Designing an antibody against ThiS

How can a binder grip a surface where acidic side chains, costly to strip of water, lie beside exposed backbone and a small hydrophobic patch? That is the problem posed by this site on ThiS, a thiamine biosynthesis protein from Actinomycetes. All structures and binding effects here are computed; none is measured.

Target: MELTVNGDTVQIDGPVDVPKLLAHMGFPDRGIAVAVDGVVRPKTLWSEEIGDYSEIDVLTAVQGG

Starting antibody Fv: VH: QVQLVQSGAEVKKPGASVKVSCKAFGYDFLVARIHWVRQAPGQGLEWVGWIAPVFGFTKYAQKFQGRVTMTRDTSISTAYMELSRLRSDDTAVYYCARQEKPRRRFTLGVWGQGTMVTVSS VL: DIQMTQSPSSVSASVGDRVTIACRASQDVYDLLNWYQQRPGKAPQLLIYAASNLQSGVPSRFSGSGSGTDFTLTINSLQPEDFATYYCQQSKSSLFTFGGGTKLEIK

Modelled complex:
């Protein structure tokens, strides 16, 4: 299946949920927010399936010092 | 009913900046990317970039990298494009357009009316 | 970046004529090719998406074909309102690019 993640095309074998996508992309599993097609998906819904051709935005927290 | 309404015409001097607004009506502003496309007088369409309103992520054409900044204010459903260090060849009509996904293919299906930006000394 | 080349750059035709406009991509864009119509003084409007699908409200005299790198827009039986500039645009990349345009003028 094909998705976009932060504007970049990603090919990944379905079915896909947020944890599988994050692992595939090498994103951390903490300090992040995920939106699917412009709708923020709370962590309690990360196990829900992501549809084909969805636009995914992943926001990571910046640890500053 | 879906509509994009842009700010009015601008006249600027070389070296200045311009910020064009694009207000969205009739849909959830967060669900779709807003693209910016410009057209110099008598010329074709030139893609500038897009903004994804939910987190404010952007992509810009290489030609504009470093001079363009796209932002949004989600509380008023408005996207902005700011172009700095203007030169005469930046004179153009600047359009905003909403990305759509008919049959899972990306298009620009709704366009603003355009904003004329004139850069002259 | 994916470059889009349109030909011809302009064409003169009469009401009732059939016109064909070509668009070529610098690399495979599959069917991810859109066509826009722009009438003088107006914003562009989506005409055809995914190479061959008509946007809602577009008359059936418009058709699109092609895949990969070579695409065609055909207008059968031109009407007065069809005299405009036509642009192809690829959406294979999230960095969209447009063709240079084809201006269709009344003969």
């Amino acid at each position: 299946m094909e998705l976009t993640v932060n504007g970049d095309t990603v090919q990944i074998d379905g079915p896909v949920d947020v944890p599988k996508l994050l692992a595939h992309m090498g994103f951390p599993d903490r300090g992040i927010a995920v939106a699917v097609d412009g709708v923020v998906r709370p962590k309690t819904l990360w196990s829900e399936e992501i549809g084909d051709y969805s636009e995914i935005d992943v926001l990571t927290a910046v640890q500053g010092g | 009913q879906v509509q994009l309404v842009q700010s009015g015409a601008e006249v600027k001097k070389p070296g200045a900046s311009v910020k064009v607004s694009c207000k969205a009506f009739g849909y959830d502003f967060l669900v779709a990317r807003i693209h910016w496309v410009r057209q110099a007088p008598g010329q074709g369409l030139e893609w500038v970039g897009w903004i994804a309103p939910v987190f404010g992520f952007t992509k810009y054409a290489q030609k504009f990298q470093g001079r363009v900044t796209m932002t949004r204010d989600t509380s008023i459903s408005t996207a902005y494009m700011e172009l700095s260090r203007l030169r005469s060849d930046d004179t153009a009509v600047y359009y905003c357009a909403r990305q759509e996904k008919p049959r899972r293919r990306f298009t620009l299906g709704v366009w603003g009316q355009g904003t004329m930006v004139t850069v002259s000394s | 970046d994916i470059q889009m080349t349109q030909s011809p750059s302009s064409v003169s035709a009469s009401v009732g004529d059939r016109v064909t406009i070509a668009c070529r991509a610098s690399q495979d864009v599959y069917d991810l090719l859109n066509w826009y119509q722009q009438r003088p003084g107006k914003a562009p409007q989506l005409l055809i998406y995914a190479a061959s699908n008509l946007q809602s409200g577009v008359p059936s005299r418009f058709s699109g074909s092609g895949s990969g790198t070579d695409f065609t827009l055909t207008i059968n039986s031109l009407q007065p309102e069809d005299f405009a500039t036509y642009y192809c645009q690829q959406s294979k990349s999230s960095l969209f690019t447009f063709g240079g345009g084809t201006k269709l003028e009344i003969k």

Numbering runs sequentially along each chain. Binder residues are marked HC (heavy chain) or LC (light chain); unmarked residues are the target's. Each mutant is made from and compared with the running best, initially the starting design, and only improvements are carried forward.

1. Q: What does HC Val31→Ala do? A: The predicted effect is neutral. Either side chain only grazes Asp37 and Gly38, so trimming it probably costs little.

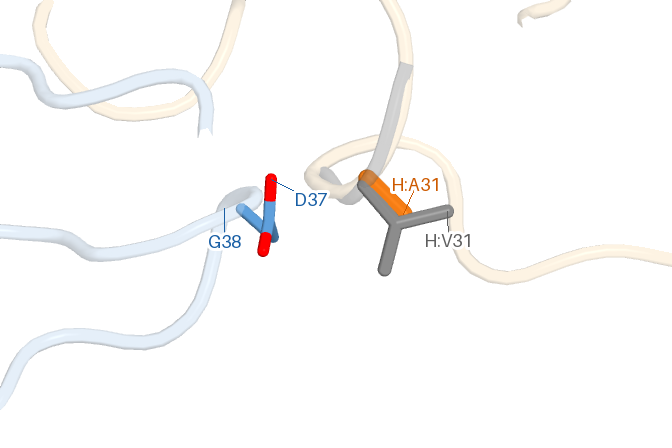
HC Val31→Ala near Asp37 and Gly38, with the old side chain gray, the new orange and target residues blue. In every panel, a dashed line is a polar contact in that particular model; a bond that most other predictions lack is treated as absent in the text.

2. Q: What about HC Leu30→Thr, HC Arg33→Asn and HC Arg105→Val? A: The modelled interface deteriorates sharply. No reliable pose emerges, leaving the new contacts unknown. Removing the charge of HC Arg33, which pairs with Glu55 and Asp57, is a plausible cause, though not isolated.

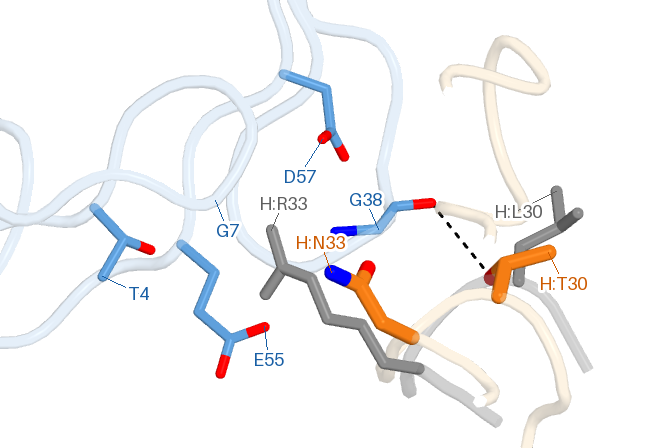
HC Arg33→Asn and HC Leu30→Thr, with Gly38, Glu55 and Asp57.

3. Q: How do HC Trp50→Ser, HC Phe57→Asn and HC Lys59→Val fare? A: Their predicted effect is negative. HC Asn57 hydrogen-bonds to Asn6 and Asp57, but this apparently cannot repay the lost packing against Gly7, Val58 and Leu59 and the lost Asp8 salt bridge.

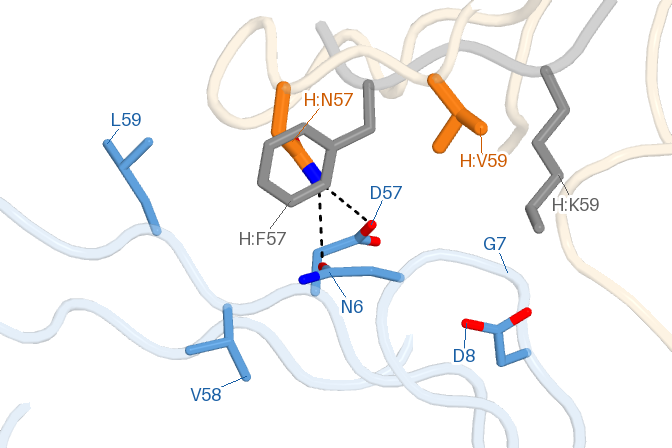
HC Phe57→Asn and HC Lys59→Val, with Asn6, Asp8 and Asp57.

4. Q: Does reversing a charge with HC Arg105→Asp matter? A: The modelled interface holds level. Neither residue keeps contact with the target, which may explain the tolerance.

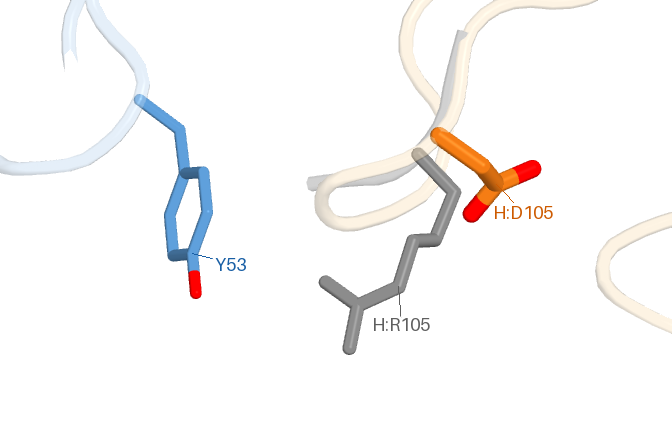
HC Arg105→Asp, with Tyr53.

5. Q: What follows from HC Phe55→Tyr and HC Phe106→His? A: Little change is predicted. HC Tyr55 keeps most of the hydrophobic patch, giving up Val34 and Val40. HC His106 leaves Thr4, stays against Glu55 and hydrogen-bonds to the Tyr53 backbone, while HC Lys101 loses its bond there.

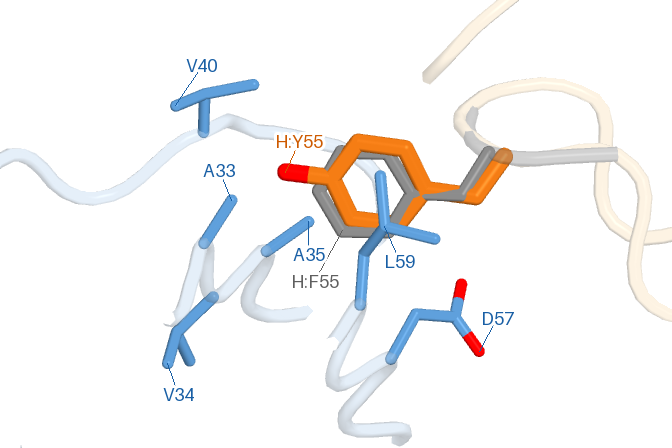
HC Phe55→Tyr, with Ala33, Ala35, Val40 and Leu59.

6. Q: And LC Leu32→Phe? A: The modelled interface improves, making this mutant the running best. Leucine has no lasting contact, whereas phenylalanine rests against Tyr53, suggesting that the larger ring reaches an aromatic partner.

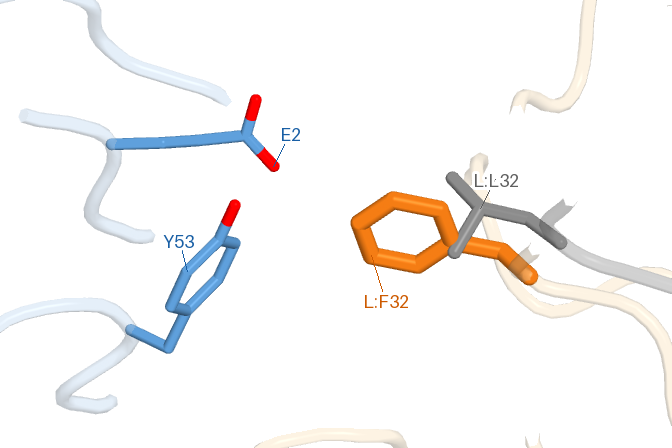
LC Leu32→Phe, with Glu2 and Tyr53.

7. Q: What comes of HC Val31→Thr with HC Phe57→Ile? A: The predicted effect is positive, and both replacements are kept. HC Thr31 still skims Asp37 and Gly38; HC Ile57 retains Asn6 and Asp57 but releases Val58 and Leu59. The smaller side chain may let the binder resettle, since HC Trp50 reaches Asn6 and HC Lys101 pairs with Glu55.

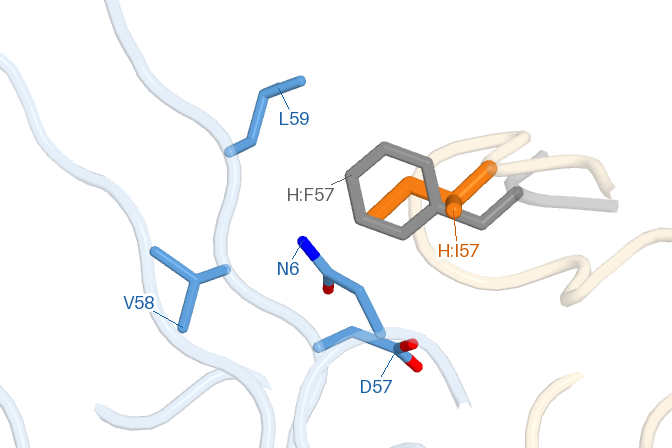
HC Phe57→Ile, with Asn6, Asp57, Val58 and Leu59.

8. Q: How about HC Leu30→His and HC Ala52→Asn? A: The predicted effect is strongly negative. HC position 30 still only brushes Gly38. HC Asn52 hydrogen-bonds to Asp57, which alanine hardly reaches, but HC Val54 loses its packing against Ala35 and Gly38, perhaps through crowding in CDR-H2.

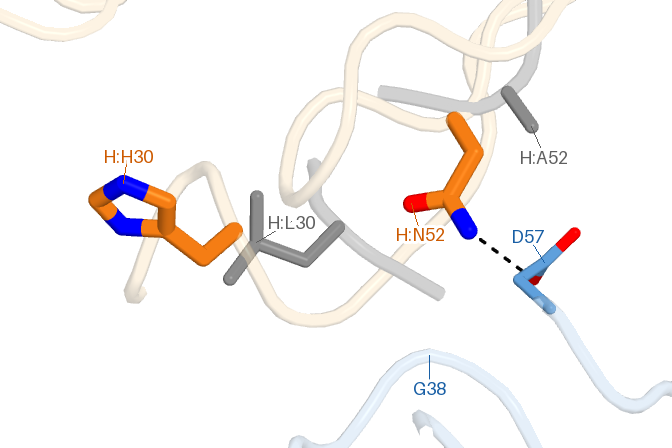
HC Ala52→Asn and HC Leu30→His, with Gly38 and Asp57.

9. Q: What do HC Ala32→His, HC Arg104→Asp and HC Arg105→His do together? A: Their predicted effect is neutral. None of the new residues engages the target. The arginines' contact with Tyr53 disappears, but HC Pro102 and LC Phe32 lie against that ring, possibly compensating.

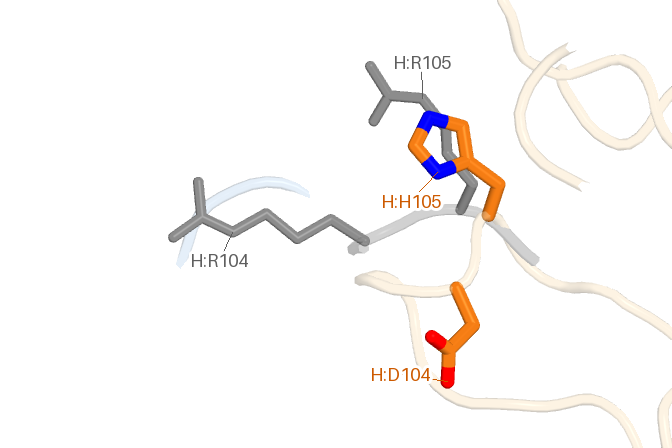
HC Arg104→Asp and HC Arg105→His, with the old binder overlaid on the new pose.

10. Q: What happens with HC Arg33→Lys, HC Trp50→Gln and HC Ile57→Asn? A: The modelled interface deteriorates greatly. HC Lys33 keeps the Glu55 salt bridge and adds Asp57, yet the new amides give up packing against Asn6, Gly7 and Asp57. Charge pairing seemingly cannot replace that nonpolar cover.

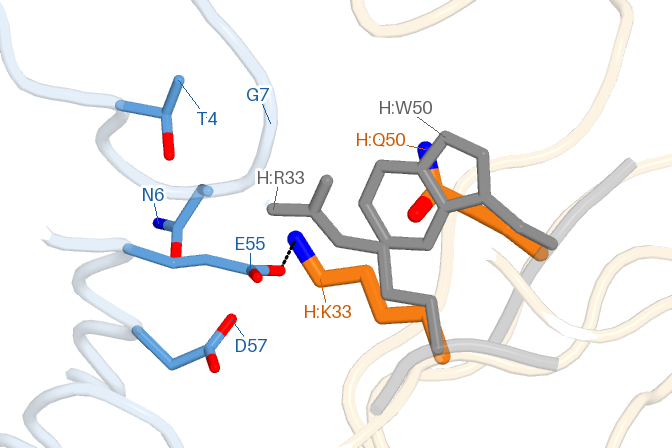
HC Arg33→Lys and HC Trp50→Gln, with Asn6, Gly7, Glu55 and Asp57.

11. Q: And HC Ala52→Ser with HC Ile57→Tyr? A: A negative effect is predicted. Serine turns a faint contact with Asp57 into a hydrogen bond; tyrosine trades Asp57 packing for Val58 and bonds to its backbone. These bonds may not cover the cost of dehydrating the hydroxyls.

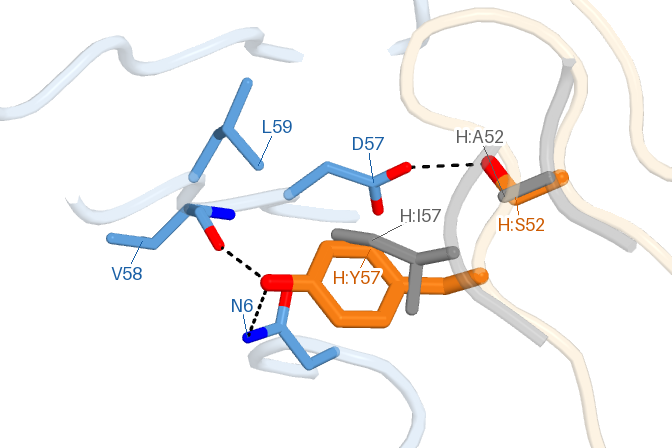
HC Ile57→Tyr and HC Ala52→Ser, with Asn6, Asp57 and Val58.

12. Q: What does HC Arg104→Tyr change? A: The modelled interface fares about the same. Both side chains lean on Tyr53, apparently interchangeably.

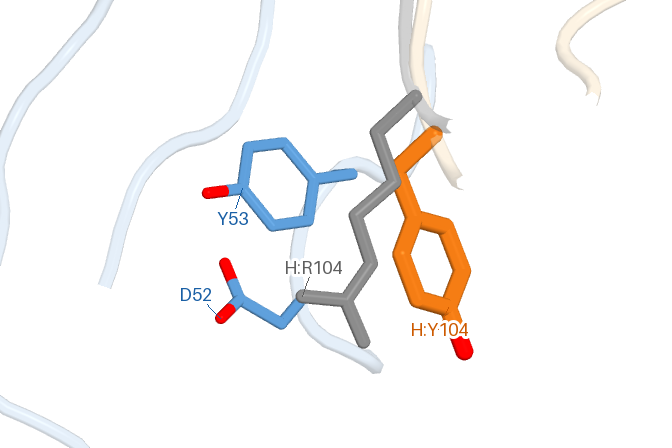
HC Arg104→Tyr, with Asp52 and Tyr53.

13. Q: How do HC Lys59→His and HC Gln99→Tyr fare? A: The modelled interface deteriorates. Tyrosine preserves the hydrogen bond to Glu55, while histidine exchanges the Asp8 salt bridge for a bond to the Asn6 backbone. HC Lys101 also loses its Glu55 bridge, so reduced pairing with these acids may be responsible.

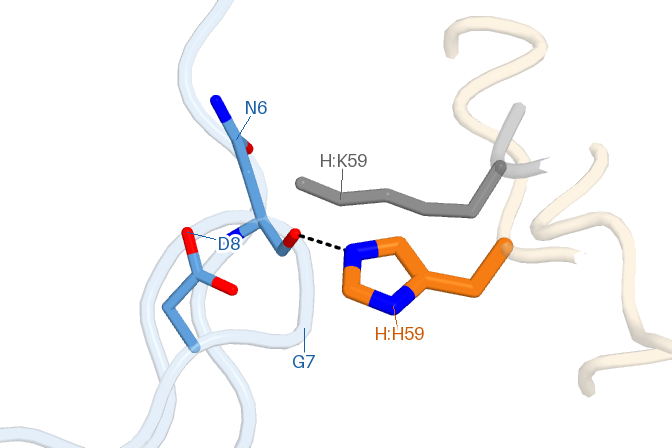
HC Lys59→His, with Asn6, Gly7 and Asp8.

14. Q: What about HC Leu30→Thr, HC Arg104→Tyr and HC Phe106→Arg? A: The predicted effect is positive, and this mutant becomes the running best. HC Thr30 still grazes Gly38, and HC Tyr104 only brushes Asp52 and Tyr53. HC Arg106 leaves Thr4 but keeps the Glu55 packing and adds a salt bridge there. That charge match plausibly helps, though it is not tested alone.

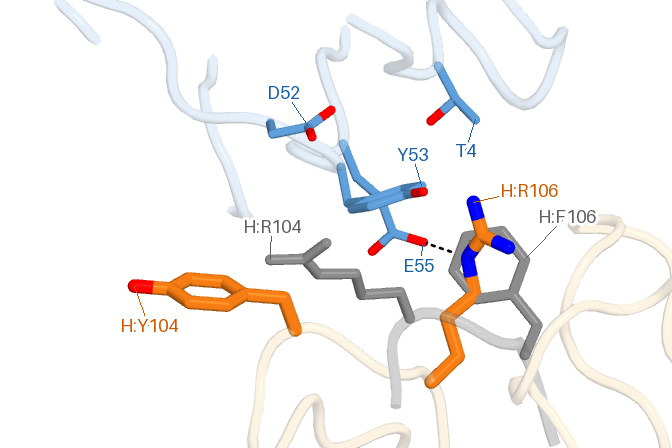
HC Phe106→Arg and HC Arg104→Tyr, with Thr4, Asp52, Tyr53 and Glu55.

15. Q: What follows from HC Ala52→Leu, HC Pro102→Leu and HC Arg106→Pro? A: A large negative effect is predicted. HC Pro106 abandons Glu55, and HC position 102 stays out of contact. HC Leu52 presses on Asp57 while HC Trp50 and HC Val54 lose packing. Both lost charge and crowding could contribute.

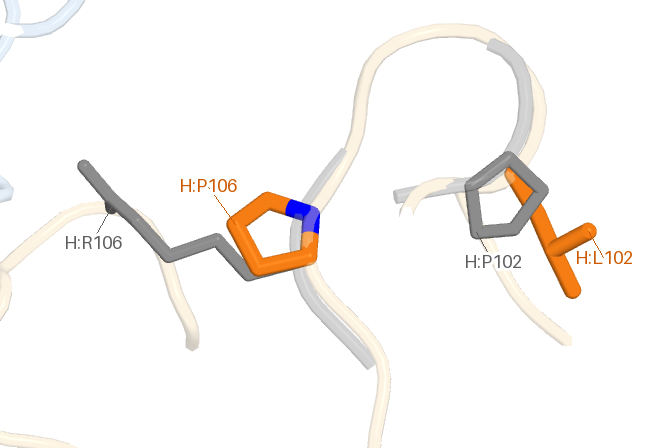
HC Arg106→Pro and HC Pro102→Leu, with the old binder overlaid on the new pose.

16. Q: What comes of HC Val54→Arg, HC Lys59→Val and HC Arg106→Thr? A: The modelled interface deteriorates severely. HC Arg54 swaps Ala35 and Asp57 for Val40 and the Gly38 backbone. HC Val59 cannot pair with Asp8, and HC Thr106 offers Glu55 a hydrogen bond in place of a salt bridge, probably a poor exchange on this acidic surface.

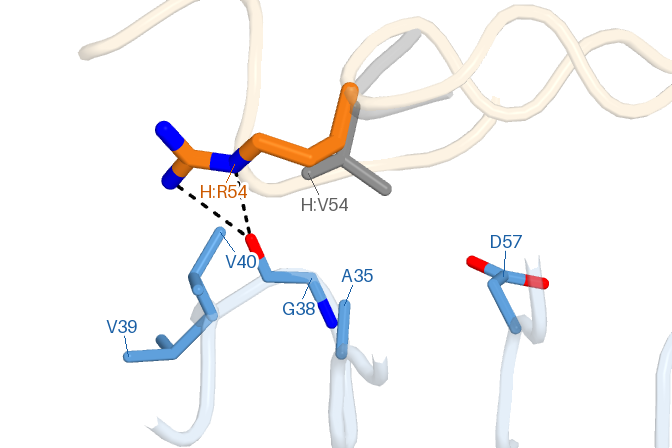
HC Val54→Arg, with Ala35, Gly38, Val40 and Asp57.

The overall best is mutant 14, predicted to be far better than the start, with a confidently modelled interface. It carries HC Leu30→Thr, HC Val31→Thr, HC Phe57→Ile, HC Arg104→Tyr, HC Phe106→Arg and LC Leu32→Phe.

Final design: VH: QVQLVQSGAEVKKPGASVKVSCKAFGYDFTTARIHWVRQAPGQGLEWVGWIAPVFGITKYAQKFQGRVTMTRDTSISTAYMELSRLRSDDTAVYYCARQEKPRYRRTLGVWGQGTMVTVSS VL: DIQMTQSPSSVSASVGDRVTIACRASQDVYDFLNWYQQRPGKAPQLLIYAASNLQSGVPSRFSGSGSGTDFTLTINSLQPEDFATYYCQQSKSSLFTFGGGTKLEIK

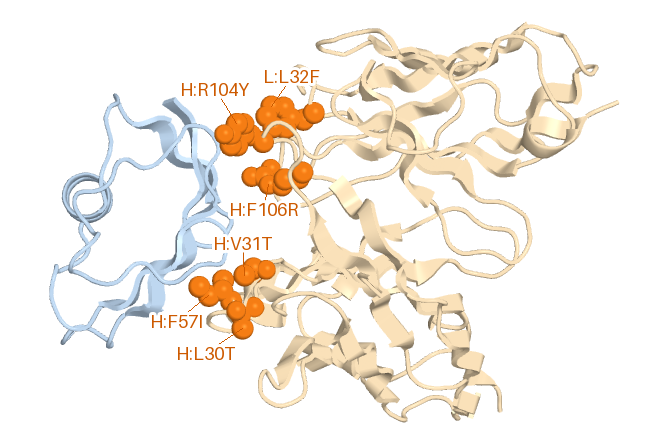
The final complex, with the target pale blue, the binder pale orange and side chains that differ from the start as orange spheres.

For this target, the predictions favor positive charges placed directly against its acids: HC Arg33, HC Lys101 and HC Arg106 around Glu55, supported by a hydrogen bond from HC Gln99, and HC Lys59 at Asp8. HC Lys101 also reaches Asp37, and LC Lys92 meets Glu2. Charge at HC positions 104 and 105 appears dispensable.

They also favor nonpolar packing: HC Trp50 over Gly7, HC Val54 against Ala35, HC Ile57 against Asn6 and Asp57, and aromatic rings at HC position 55 for the hydrophobic patch and LC position 32 for Tyr53. Though drawn from combined replacements, the patterns to avoid are enlarging HC Ala52, putting polar residues at HC positions 50 and 57, and trading the Asp8 or Glu55 salt bridges for neutral contacts.